# Side-chain changes in a minibinder against a Uma2 family endonuclease

The site on this Uma2 family endonuclease from Micromonosporaceae combines exposed aliphatic side chains on a helical surface with arginines and tyrosines on the neighbouring strands and loop. A binder must therefore cover a nonpolar patch while accommodating the charged and hydrogen-bonding groups around it. All structures and outcomes here, including every statement about binding, come from computation and not from experiment.

Target sequence: MVALEEECPDDYDVTQAVEVRINRTRSFIPDVLVTTSTAAAREPSRYEAHEVVLAVEIVSPSTRSIDRVLKPTLYAQAGIPFYWRIEVEDDGLVVHTYKIDAVNEVYLETGRWTKFVDTGEPFPVNLSVDRITPRRR

Starting binder sequence: GNYVEAYIEGPIDEYLEKVIEKRKKIMIKEAEKLGVNLIYLVLPDDEGETEVYFVLVDGENIVKVNKMIVEKQ

The two are predicted to dock like this:
Amino acid sequence: MVALEEECPDDYDVTQAVEVRINRTRSFIPDVLVTTSTAAAREPSRYEAHEVVLAVEIVSPSTRSIDRVLKPTLYAQAGIPFYWRIEVEDDGLVVHTYKIDAVNEVYLETGRWTKFVDTGEPFPVNLSVDRITPRRR
Amino acid sequence: GNYVEAYIEGPIDEYLEKVIEKRKKIMIKEAEKLGVNLIYLVLPDDEGETEVYFVLVDGENIVKVNKMIVEKQ
Repeated sequence: MVALEEECPDDYDVTQAVEVRINRTRSFIPDVLVTTSTAAAREPSRYEAHEVVLAVEIVSPSTRSIDRVLKPTLYAQAGIPFYWRIEVEDDGLVVHTYKIDAVNEVYLETGRWTKFVDTGEPFPVNLSVDRITPRRR
Repeated sequence: GNYVEAYIEGPIDEYLEKVIEKRKKIMIKEAEKLGVNLIYLVLPDDEGETEVYFVLVDGENIVKVNKMIVEKQ
């Protein structure tokens, strides 16, 4: 998350531990959020889904399969453009990057990264996977 | 093998069960045709409606979502 903040251009803001309203009755707290700087400048206690550019979730082998489906289903249905799933294993991380298919309201995988996340979306990102979890040594 | 899994928040009355079962039969056939798994989510809200999502899953990827909204009887 610190590494993502370092790559983040001024147009965007990286934060964590902030609620996102997904629909009229349900909210989630993604592990990491990217919003527009305009939305973040209001210093909200809660973001609306349309203010979110990227939601990041960290999962492990112990995460139940249903919990792995619930959040990305609802993030996509709410129109959040980008989603990352970070798989934590004993000896490393795998980052899965996704982009919304706005017509079908599901995420399409754009990459699977074991050493470097190298993508142009939501902004140019070139991050060593090792730097996403600084305590993996 | 293909499987069907449910995530259900709260009780399902007879009307809701009947509606879900009708759509679930259709979605199971589609999942079998595509060779993928089905997970369905039953999510009640505080206004007396229930959102039901039928999610077709291929490994780690969600390939299709069918949503319906059912009013409580």

The 73-residue binder lays its β-strands across target I66, V69, L70, T73 and L74, with acidic side chains facing target R24 and R26. Each design is made from, and compared with, the best design so far.

## The charged margins and the fourth strand

E47R/E49S is predicted to be neutral. Both binder glutamates originally form salt bridges with target R24; R47 instead rests against it, like charge beside like charge, and S49 hardly reaches it. Binder D45 still pairs with R24, which may explain the tolerance. The starting design is retained.

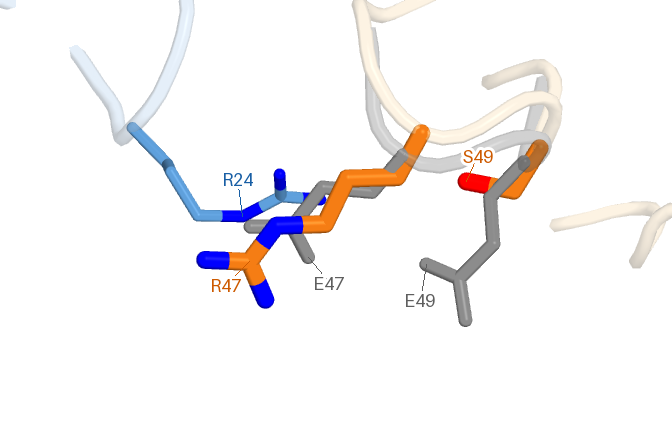
E47R/E49S beside target R24, with old side chains in gray, new ones in orange and target residues in blue. Each close-up shows one of several predicted models, with close polar atoms joined by dashes; a bond that most other predictions lack is treated as absent in the text.

With L41N/E60Q, the modelled interface deteriorates. Binder L41, on the second strand, lies against target I66, L70 and T73, whereas asparagine reaches only L70, and binder L43 also loses target L74. Q60 stays against target R85 and removes a like-charge approach to target E87. A polar amide in the nonpolar patch is the likelier liability, although the changes are not separated.

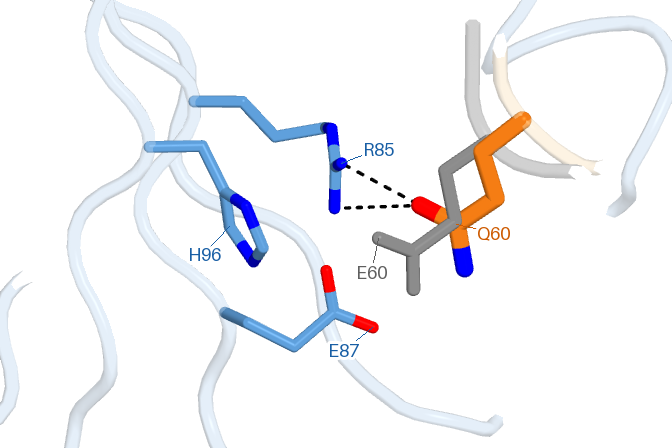
E60Q with target R85, E87 and H96.

E60D/I62W is predicted to be beneficial and becomes the best design so far. In a binder loop, the shorter D60 turns simple contact with target R85 into a salt bridge and gains a backbone hydrogen bond to target Y98, though it sits near target E109. On the fourth strand, W62 gives up target V69, keeps P72 and V106, reaches Y98 and Y107, and hydrogen-bonds to T73. Binder Y3 also gains a hydrogen bond to target S65. Either change could account for the gain.

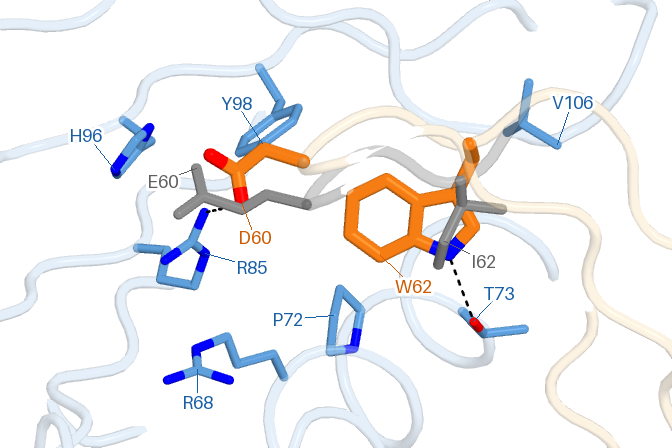
E60D/I62W among target P72, T73, R85, Y98 and V106.

The modelled interface deteriorates sharply with E9Y/K64R. Binder E9, in a loop, trades its salt bridge with target R26 for tyrosine contact with target L70, while position 64 only grazes target V106 as either residue. The first strand's contacts also shift: Y3 and E5 lose their hydrogen bonds to target S65, and Y7 leaves target I66 for S65 and V69. The lost charge pair and this rearrangement plausibly both contribute.

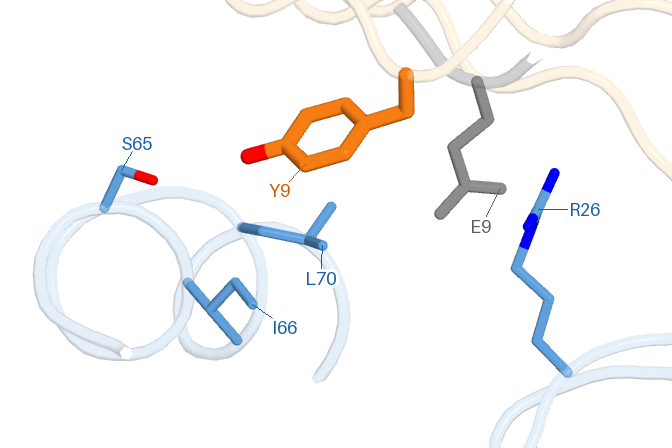
E9Y with target R26, S65, I66 and L70.

## The strands over the target helix

Y7N/L43M is predicted to be deleterious. Binder Y7 spans target I66 and L70, but the small, polar asparagine reaches only I66. M43, on the second strand, preserves the leucine's contacts with target R26, L70 and L74, while binder L41 loses target T73. Reduced coverage of the helix is a reasonable explanation.

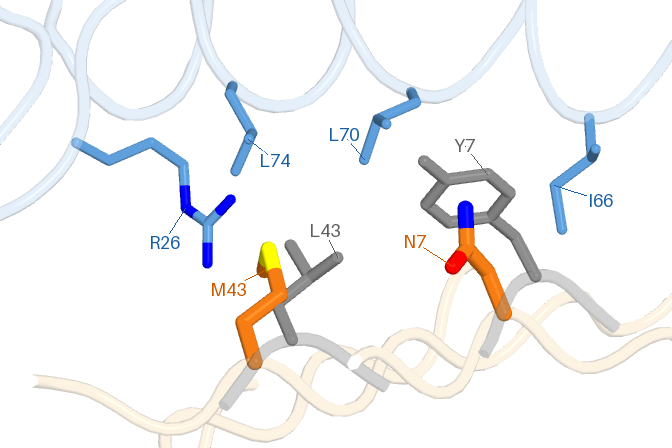
Y7N/L43M against target R26, I66, L70 and L74.

Y7F/N61I is predicted to be strongly deleterious, and the binder can no longer be placed reliably. The changes remove the hydroxyl from Y7, over target I66 and L70, and the amide from binder N61, which only skims target Y98 and E109. Without a dependable model, neither loss can be singled out.

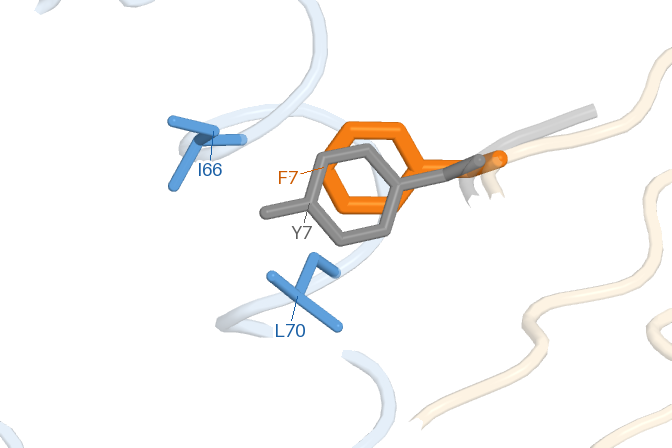
Y7F near target I66 and L70.

For L43I/V65I, the modelled interface deteriorates greatly and the binding arrangement becomes uncertain. Beforehand, binder L43 meets target R26, L70 and L74, and binder V65 meets target T73 and V106. Both replacements remain aliphatic, suggesting that shape or size matters at one or both positions.

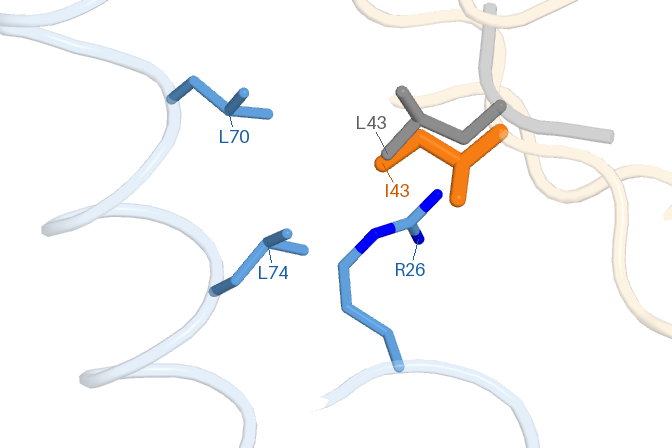
L43I near target R26, L70 and L74.

Y7M/N61L is also predicted to be strongly deleterious, with no trustworthy placement of the binder. A flexible chain replaces the ring over target I66 and L70, and binder position 61 again becomes nonpolar. Because both designs that alter N61 also alter Y7, the role of the asparagine remains unresolved.

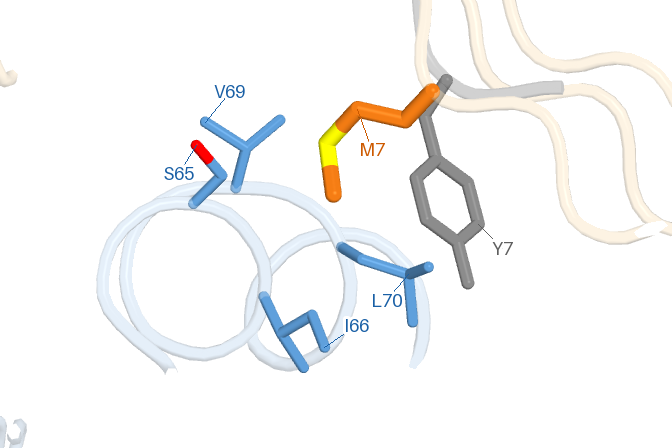
Y7M beside target S65, I66, V69 and L70.

D45S/V55M causes a large deterioration in the modelled interface. On the binder's second strand, S45 keeps contact with target T25 but loses the aspartate's salt bridge to target R24. On the third, M55 extends the valine's contact with target V69 to T73. Binder Y7 slips off target I66, and the hydrogen bonds to target S65 disappear. Charge loss or crowding by methionine could be responsible.

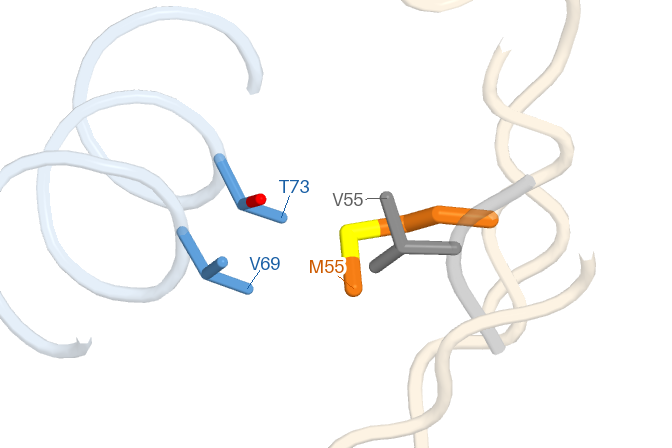
V55M against target V69 and T73.

L41M is predicted to be beneficial and is carried forward alongside E60D/I62W. The binder's methionine meets target I66, L70 and T73, just as leucine does, so the contacts alone do not explain the gain. Its unbranched, flexible chain may fit the helical surface better. The improvement comes despite the loss of the hydrogen bond between binder Y3 and target S65.

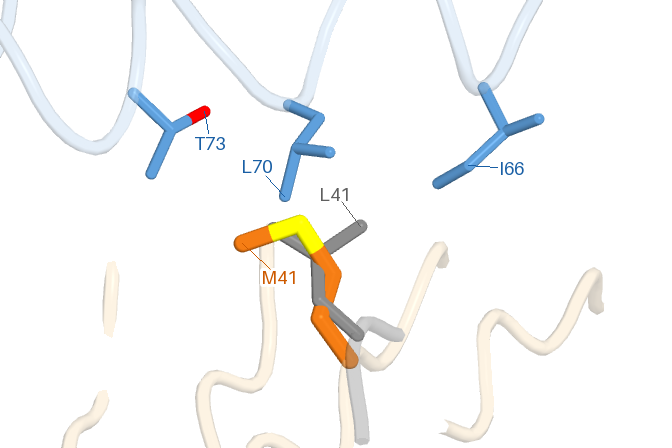
L41M against target I66, L70 and T73.

## The edges of the sheet and the nonpolar patch

Restoring the original isoleucine with W62I is predicted to be deleterious. Binder I62 retains target P72, T73 and V106 but lacks the indole's hydrogen bond to T73 and its reach to target Y98 and Y107. Binder D60 also loses its backbone hydrogen bond to Y98. In this background the larger ring appears useful, and W62 stays.

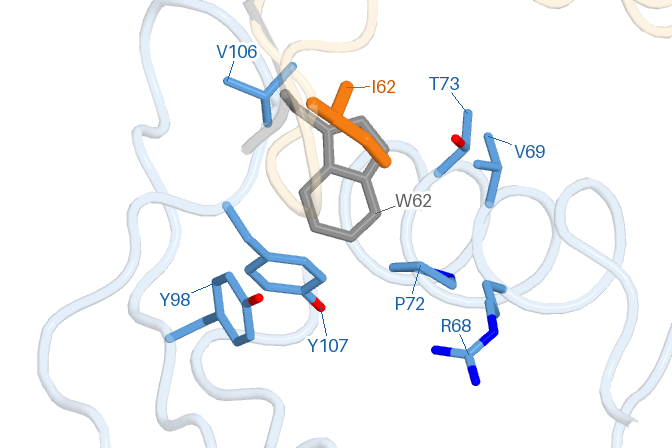
W62I among target P72, T73, Y98, V106 and Y107.

Under Y7I/L43Q the modelled interface deteriorates severely, leaving the binder's position unresolved. Both original binder residues contact target L70, with Y7 also covering I66 and L43 covering R26 and L74. Losing the ring while introducing a polar amide probably disrupts this shared patch.

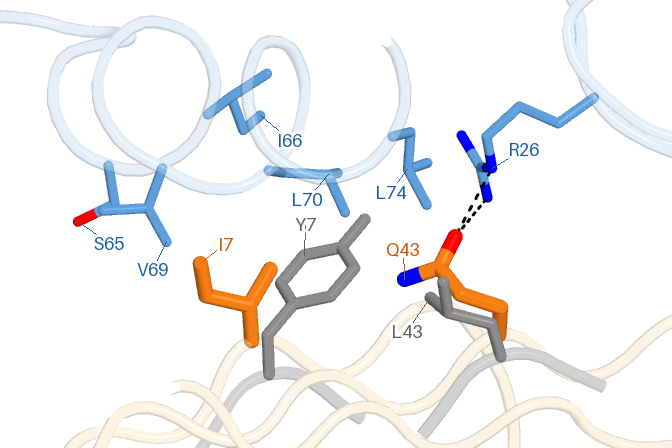
Y7I/L43Q around target R26, I66, L70 and L74.

N2H is predicted to be deleterious. Neither asparagine nor histidine at this loop position near the binder's N-terminus touches the target consistently, so the contacts offer no explanation.

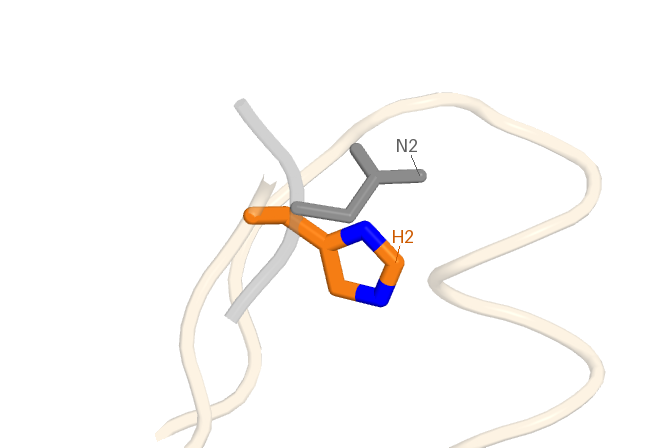
N2H, with no target residue close enough to be drawn.

L43I on its own is predicted to be strongly deleterious. Where the binder's leucine sits firmly against target R26, L70 and L74, isoleucine only brushes them, and binder E47 loses its close packing with target R24. The isomers differ in where they branch, so reach beyond the β-carbon probably matters, consistent with methionine keeping these contacts earlier. This change may also suffice to explain the L43I/V65I result.

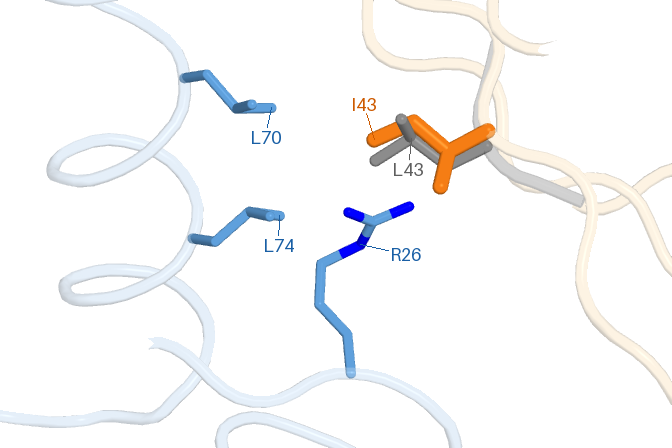
L43I facing target R26, L70 and L74.

With Y7A, the modelled interface deteriorates. The binder's alanine retains target I66 but not L70, and binder L43 loses L70 as well. This isolated change suggests that the tyrosine both covers the helix and supports neighbouring contacts.

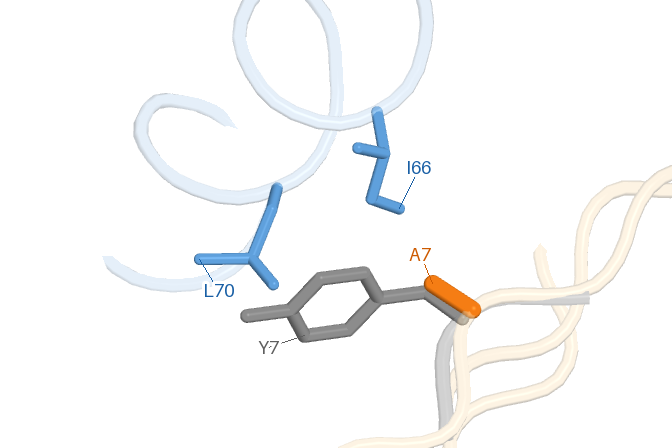
Y7A beside target I66 and L70.

## The flanking strands and the binder helix

E47D/Y53R is predicted to be strongly deleterious and yields no dependable bound structure. Binder E47 forms a salt bridge with target R24, and binder Y53, on the third strand, lies against target L74 and Q77. Since position 47 tolerated even charge reversal in an earlier design, replacing the aromatic ring with a charged group is the more likely cause, though it is not tested alone.

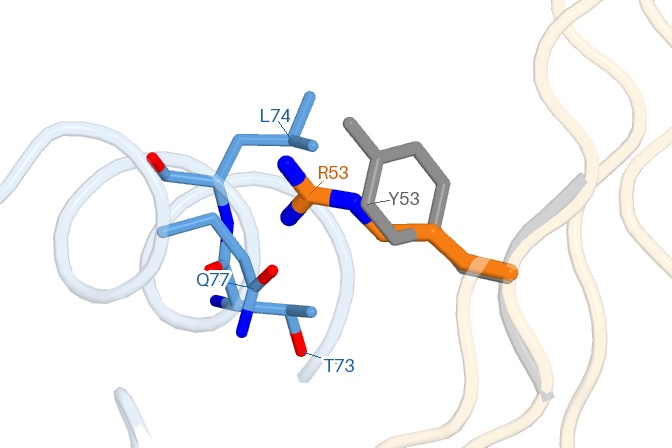
Y53R, laid onto the earlier design's pose, with target T73, L74 and Q77.

E5F makes the modelled interface deteriorate. On the binder's first strand, the glutamate accepts a hydrogen bond from target S65; phenylalanine cannot replace it and finds no lasting contact. Binder M41 also loses target I66. This edge appears to offer an added ring little to rest against.

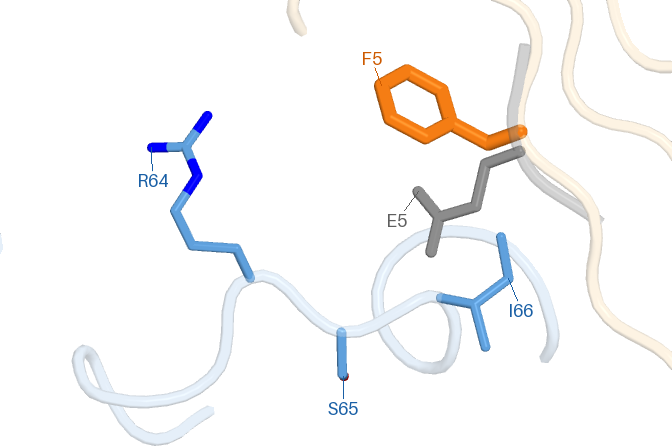
E5F near target R64, S65 and I66.

E17R/W62I is predicted to be beneficial and is carried forward. Position 17, in the binder's first helix, has no persistent target contact as either residue. I62 again keeps target P72, T73 and V106 while giving up Y98, Y107 and the hydrogen bond to T73, and binder D60 loses its backbone bond to Y98. Because W62I alone is deleterious in the same background, the difference points to E17R, at least in this combination. The contacts do not explain it; an effect on the binder's fold or overall charge is conceivable.

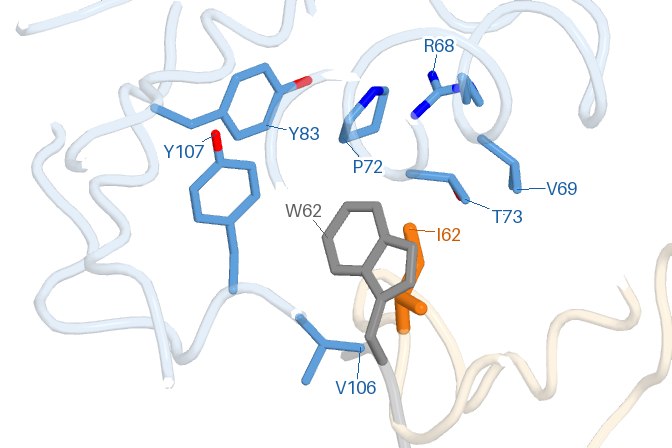
W62I, made together with E17R, among target P72, T73, V106 and Y107.

## The complex as a whole

The best design overall differs from the start by E17R/L41M/E60D, with position 62 back to isoleucine. Its modelled interface is much improved over the starting one and is predicted with confidence. It also includes hydrogen bonds from binder E51 to target N23 and from binder N61 to target Y98.

Final binder sequence: GNYVEAYIEGPIDEYLRKVIEKRKKIMIKEAEKLGVNLIYMVLPDDEGETEVYFVLVDGDNIVKVNKMIVEKQ

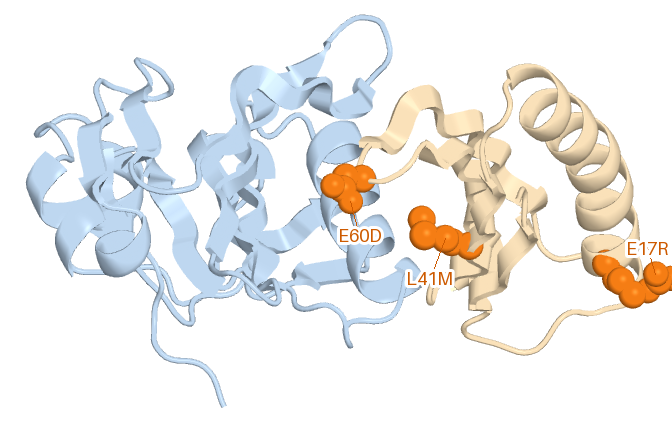
The final complex, with the target in pale blue, the binder in pale orange and side chains that differ from the start as orange spheres.

## What the predictions favor at this site

The predictions favor well-fitted nonpolar coverage of target I66, L70, T73 and L74. On the binder, that means tyrosine at 7, methionine in preference to leucine at 41, and leucine at 43, where isoleucine is very costly. Binder Y53 covers target L74 and Q77, I39 and V55 cover target V69, and I62 and V65 cover target T73 and V106. Position 62 takes a bulky hydrophobic residue: tryptophan is preferred to isoleucine alongside E17, but the best design pairs isoleucine with R17.

Around this patch, the favored design sets carboxylates against arginines: binder E9 with target R26, D45 and E47 with R24, and D60 with R85. The evidence for these comes from paired changes, and binder E47 and E49 appear dispensable.

The predictions argue against shrinking Y7, introducing β-branching at 43 or placing an aromatic ring at 5. Less directly, they disfavor polar or charged replacements at binder positions 41, 43 and 53, nonpolar ones at 61, and loss of the acids at 9 and 45. Positions 2 and 17 show that even residues away from the target can shift the predicted outcome.